# Design review: a minibinder against GvpU

The target was gas vesicle protein GvpU from Bacillaceae.

Target sequence: MAKDEILSFFVQAANHHDFSTDITLHVKGGLVTGTIISAASYFSNVKDSISEKNDVAKQLKEALKQAEESADTKQSNAEYIHLKNMSAYLAENKTTPANADLLWRGKISEVDGFFLGRISDEE

Starting binder sequence: SKDAEELAKYARIFRTIWAELKGRGVRGYTSYAAKQIKKLARELQAMLASGNADLKEFEDKAYEFATYASKWMRENQ

This is the structural model for those sequences.
């Protein structure tokens, strides 16, 4: 599936131009809403969420550190979009926990449509 | 030719975002973000009309335009 060039532009802006915006994506399985972040920020946040309790955890954090450093390089053809403070919905039902600081990663080519702005569960 | 194709892509992106902002009523606002959006829109349009816009300059302005678009939309949810 071809990548949406508008969405790709926002991803490039997040990766290379200190851009951030609330966005809602139509994907298979419903809606994903959140704040667009850079790939580097995503890997940094995942890395920081891991306690160094054993050698496997240390190896994973090193791998994530390398991914973060690699993501800082300027590239014109990002394939993934990354979100923080993510919520997901199937139809009208939220499928993610309340008040969770969830991260999300997905392929740009798998987004069926989007709008700027987030769906809030604030009542 | 590659630069021309890339410029055409950014022009389509700019026009799409600008149409969205106009549909949301940005031209009726006087906030700083709205003023910057309208200023950058004029500059981007003038660059396209010149027939010799520099790709990097256009690209950089398009990203700046998107940043103010994001800011304005957050302010006017």
């Amino acid at each position: 599936m071809a990548k949406d060039e508008i969405l790709s532009f926002f991803v490039q802006a997040a990766n290379h131009h200190d851009f951030s915006t609330d966005i809602t994506l139509h994907v298979k399985g419903g809606l994903v809403t959140g704040t667009i972040i850079s790939a580097a920020s995503y890997f940094s946040n995942v890395k920081d969420s891991i306690s160094e309790k054993n050698d496997v955890a240390k190896q994973l954090k090193e791998a994530l550190k390398q991914a973060e450093e690699s993501a800082d390089t300027k590239q014109s053809n990002a394939e993934y979009i990354h979100l923080k403070n993510m919520s997901a919905y199937l139809a009208e039902n939220k499928t993610t926990p309340a008040n969770a600081d969830l991260l999300w990663r997905g392929k740009i080519s798998e987004v069926d449509g989007f709008f700027l702005g987030r769906i809030s569960d604030e009542e | 030719s590659k630069d021309a194709e890339e410029l055409a892509k950014y022009a389509r992106i700019f026009r799409t975002i600008w149409a969205e902002l106009k549909g949301r009523g940005v031209r009726g606002y006087t906030s700083y973000a709205a003023k910057q959006i309208k200023k950058l829109a004029r500059e981007l349009q003038a660059m396209l009309a010149s027939g010799n816009a520099d790709l990097k300059e256009f690209e950089d302005k398009a990203y700046e335009f998107a940043t103010y678009a994001s800011k304005w939309m957050r302010e006017n949810q």

All complexes described here were modeled, and the binding outcomes drawn from them are predictions, not measurements.

## Step 1: A66->L

A66->L was worth a look, because it was predicted to impair binding. In binder helix 3, A66 had rested against target F9 and F19. The leucine variant could not be placed reliably, suggesting too little room for a larger side chain beside these rings. The starting design remained the running best.

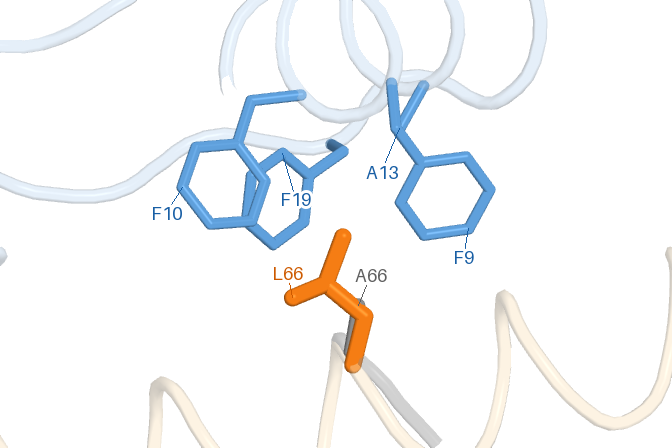
A66->L beside target F9, F10, A13 and F19, with the old side chain gray, the new one orange and target residues blue. Dashes in these pictures mark polar contacts in a single prediction; only those that persist from model to model count as bonds in the text.

## Step 2: I13->L

The I13->L substitution sharply reduced predicted affinity. I13, in binder helix 1, had packed against target I6 and F9, and leucine left the binding mode uncertain. Since both side chains have the same size and similar hydrophobicity, the position of the branch probably mattered.

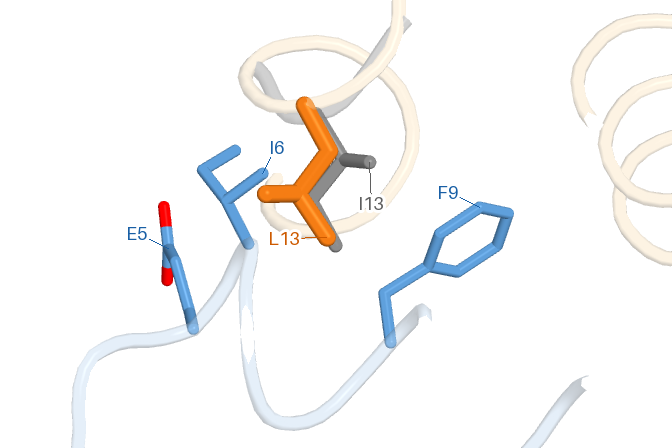
I13->L overlaid on the earlier design's pose, with target E5, I6 and F9.

## Step 3: R12->H

With R12->H, the binder was expected to bind less avidly. R12 in helix 1 had formed a salt bridge with target E5, whereas the shorter, mostly neutral histidine only grazed target E5 and I6. Binder K9 gained packing against E5, apparently too little to replace the charge pair.

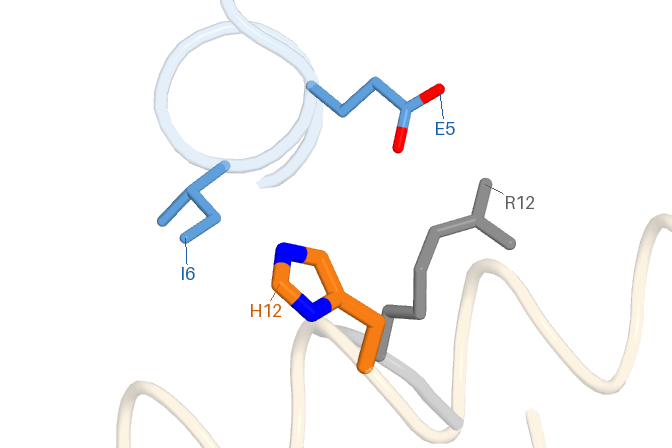
R12->H with target E5 and I6.

## Step 4: R24->V

R24->V merited attention, because it severely impaired modeled binding. From binder helix 1, R24 had hydrogen-bonded to the backbone of target L116. Valine's short, nonpolar side chain cannot make that bond, which may explain why no dependable complex emerged.

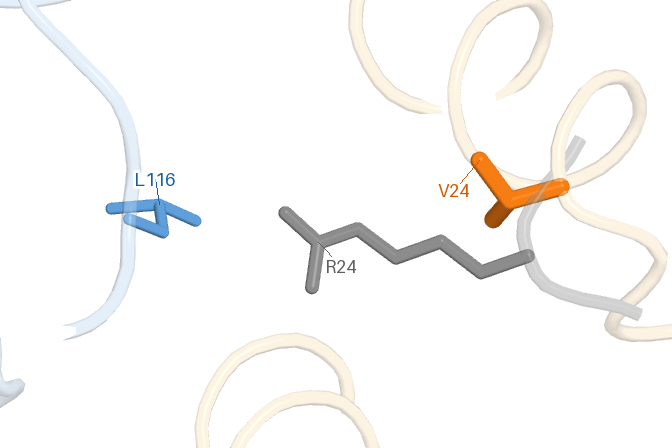
R24->V with target L116.

## Step 5: Y63->F

The Y63->F substitution enhanced predicted affinity. In binder helix 3, the ring kept its packing against target F9, A13 and H17 and added Q12, while binder Y10 gained a hydrogen bond to Q12. Removing the hydroxyl may have let the ring settle more closely against the target helix. This variant became the running best.

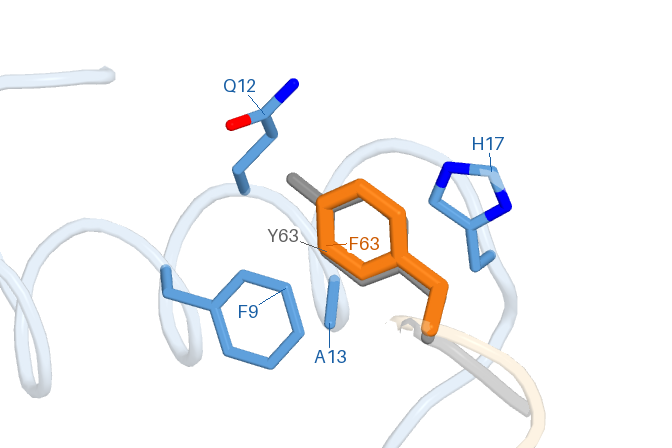
Y63->F with target F9, Q12, A13 and H17.

## Step 6: R24->A

With R24->A, the binder was predicted to bind far less avidly than the running best, which now carried F63. Alanine removed the group that had bonded to the backbone of target L116, and the binder's placement became uncertain. As with valine, lost reach and hydrogen bonding offered a likely explanation.

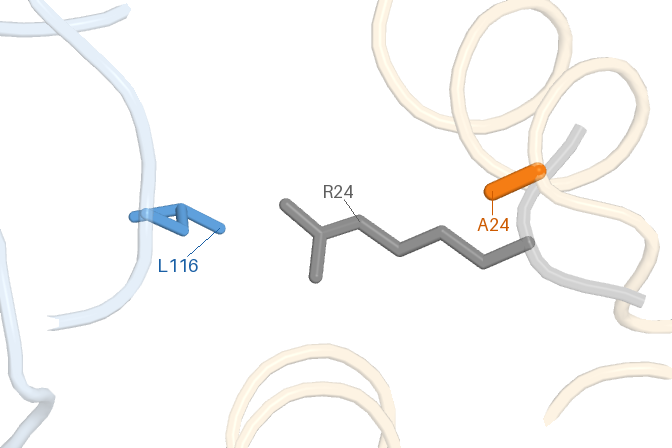
R24->A with target L116.

## Step 7: E59->Y

E59->Y deserved a look, because it greatly weakened computed binding. E59 in binder helix 3 had only brushed target Q12, and tyrosine yielded no trustworthy arrangement. That faint contact did not explain so large a loss, though added bulk or lost charge might have contributed.

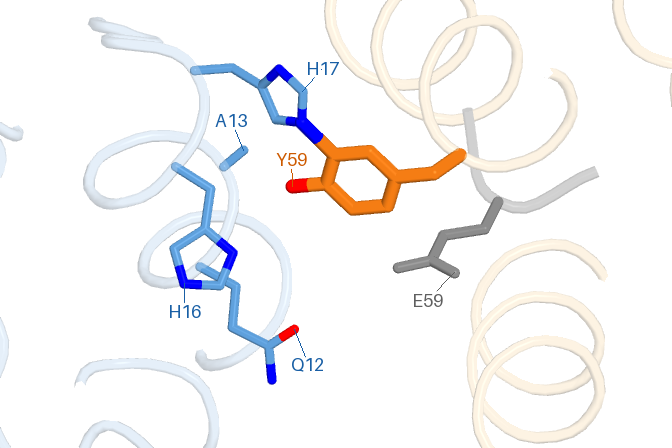
E59->Y with target Q12, A13, H16 and H17.

## Step 8: M73->S

The M73->S substitution greatly reduced predicted affinity. M73 in binder helix 3 had lain against target L116, while the serine variant found no convincing fit. A small, polar side chain was probably unable to cover the target leucine as methionine had.

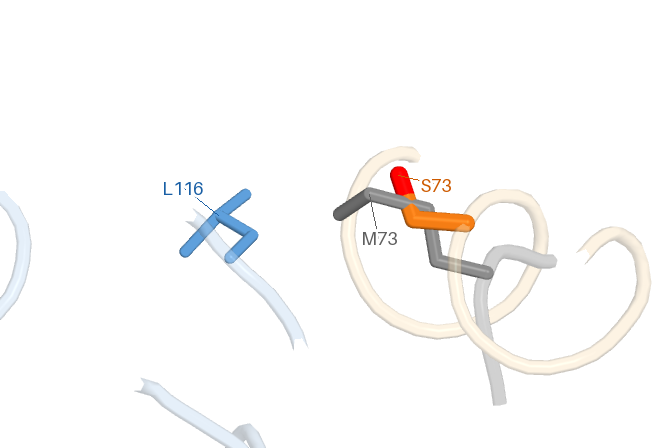
M73->S with target L116.

## Step 9: R24->K

With R24->K, the binder was expected to hold the target much less tightly. Lysine kept the positive charge but lost the bond to the backbone of target L116 and made no lasting target contact. Binder S70 also lost its hydrogen bond to the backbone of target S20. Together with the valine and alanine results, this pointed to a need for arginine's long reach and guanidinium group.

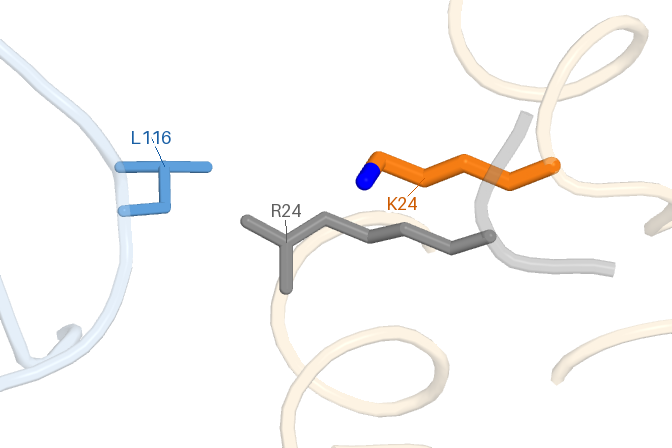
R24->K with target L116.

## Step 10: S70->G

S70->G was worth examining, because it greatly improved predicted binding. S70 in binder helix 3 had packed against target F19 and hydrogen-bonded to target T21 and the S20 backbone. Glycine only skimmed those residues. Elsewhere, binder T67 gained a hydrogen bond to the backbone of target H17, and binder Y10 lost its bond to target Q12.

Removing the side chain may have let helix 3 sit better against the target loop, outweighing the bonds given up. G70 joined F63 in the running best.

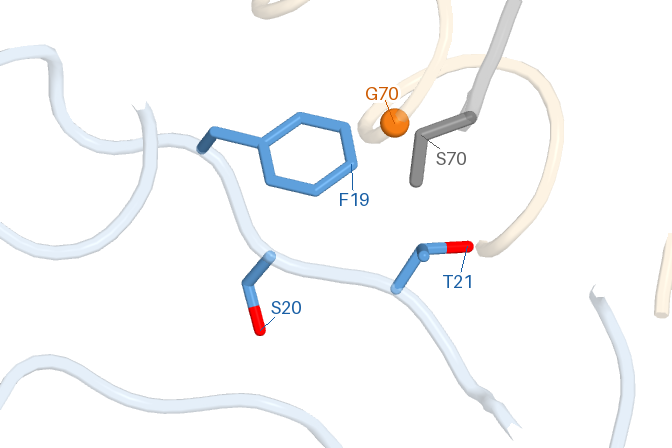
S70->G with target F19, S20 and T21.

## Step 11: A66->M

The A66->M substitution sharply lowered computed affinity. In the running best, binder A66 had touched target F9, and methionine reached F9, F10 and F19. Despite that wider contact, its bulk probably strained the fit among the aromatic rings, consistent with the earlier leucine result.

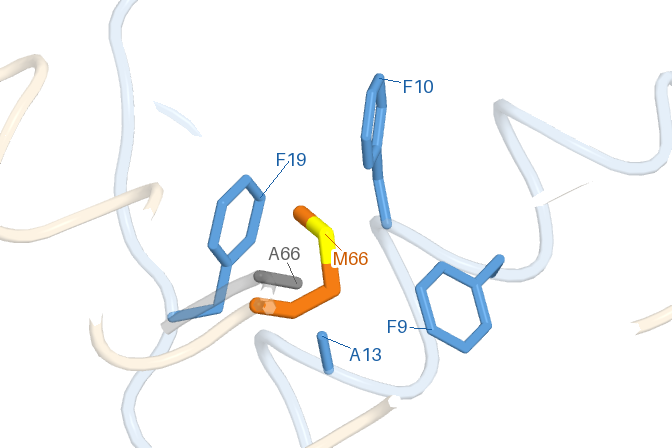
A66->M with target F9, F10, A13 and F19.

## Step 12: E64->A

With E64->A, the binder was predicted to bind less avidly. Neither side chain at this helix 3 position made a persistent target contact, although binder I13 lost its packing against target E5. The effect was presumably indirect, and the contacts left its cause unclear.

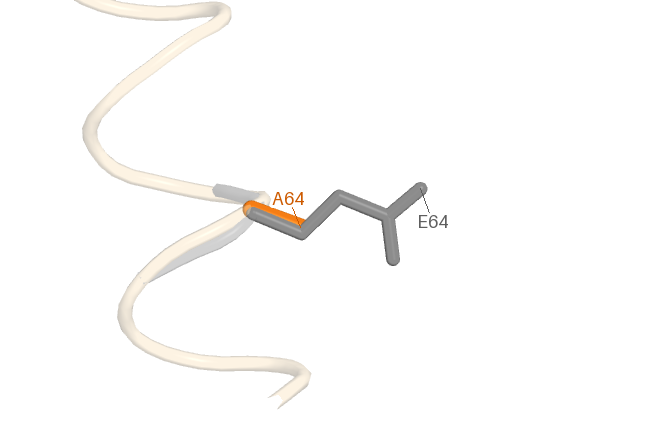
E64->A, with no target residue close enough to be drawn.

## Step 13: Y10->W

Y10->W drew attention, because it strongly impaired modeled binding. Both rings packed against target F9 from binder helix 1, so the contacts did not account for the difference. The larger indole may have fitted the available space poorly.

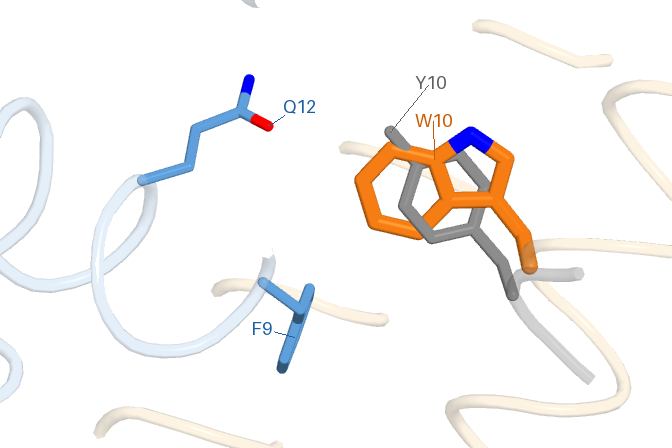
Y10->W with target F9 and Q12.

## Step 14: M73->L

The M73->L substitution raised predicted affinity. Leucine preserved the packing of binder helix 3 against target L116, so no new contact explained the gain. Unlike serine it was hydrophobic, and being less flexible than methionine, it may have cost less to hold in place. L73 was carried forward with F63 and G70.

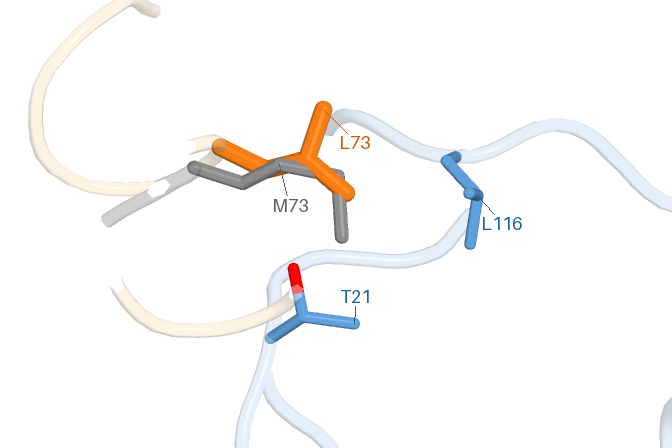
M73->L with target T21 and L116.

## Step 15: I13->V

With I13->V, the binder was expected to bind less tightly. Valine retained the helix 1 contacts with target E5, I6 and F9, and binder K9 gained packing against E5. Being a carbon smaller, it probably filled the space less fully. Alongside the leucine result, this suggested that both the size and the branching of isoleucine mattered.

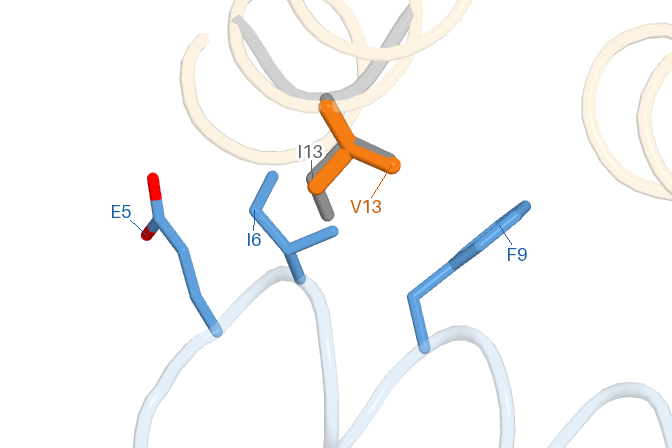
I13->V with target E5, I6 and F9.

## Step 16: E20->D

E20->D was worth noting, because it left predicted binding about the same. Either acidic residue in binder helix 1 made only glancing contact with target L116, so shortening the side chain probably disturbed little. The running best kept E20.

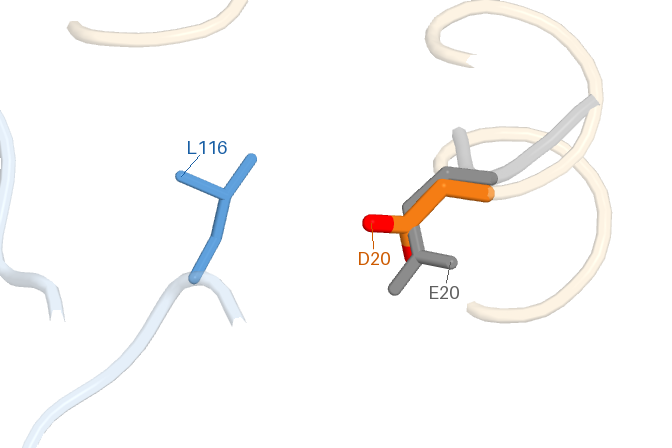
E20->D with target L116.

## Step 17: R12->V

The R12->V substitution reduced predicted affinity. Valine gave up the salt bridge to target E5 and found no stable contact of its own, and binder I13 also stopped packing against E5. As with histidine, the missing charge pair was the likely cause, and R12 stayed.

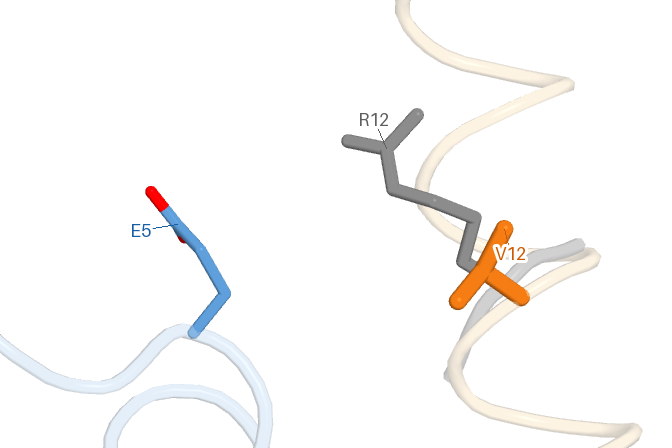
R12->V with target E5.

## The resulting design

The best design overall carried Y63->F/S70->G/M73->L. It was predicted to bind far better than the starting design, and its interface was modeled with confidence.

Final binder sequence: SKDAEELAKYARIFRTIWAELKGRGVRGYTSYAAKQIKKLARELQAMLASGNADLKEFEDKAFEFATYAGKWLRENQ

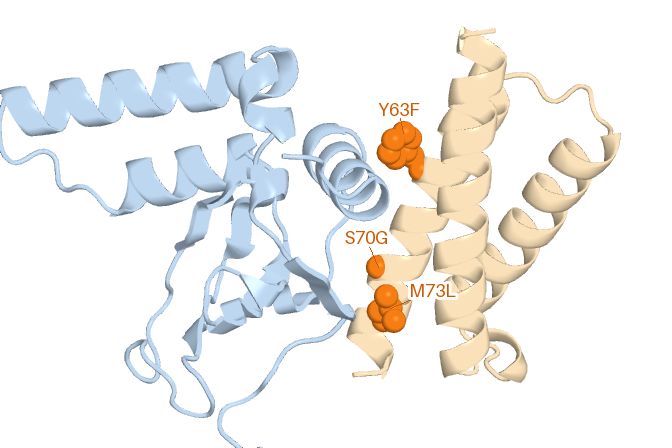
The whole final complex, with the target pale blue, the binder pale orange and the changes Y63->F/S70->G/M73->L marked by orange spheres.

## What GvpU wants from a binder

The predictions favored closely fitted hydrophobic packing around target F9, supplied by binder Y10, I13, I17, A62, F63 and A66. Binder I13 and T16 also covered target I6, and binder I17 reached target F10. Among the residues tried, the preferences were tyrosine at binder position 10, isoleucine at 13, phenylalanine at 63 and alanine at 66.

Along the target loop from H17 to T21, the models favored glycine at binder position 70, with binder T67 bonding to the H17 backbone. Farther along, binder R74 packed against target T21 and binder Q77 hydrogen-bonded to target D22, though T67, R74 and Q77 were never varied. Target L116 was best served by leucine at binder position 73 for packing and arginine at 24 for its backbone, while target E5 paired best with arginine at binder position 12.

The predictions argued against larger side chains at binder positions 10, 59 and 66, a small polar residue at 73, and replacing R12 or R24. Even conservative changes at 13 and 24 were costly in the models, and the loss with E64->A showed that a binder residue without direct target contact was not necessarily free to change.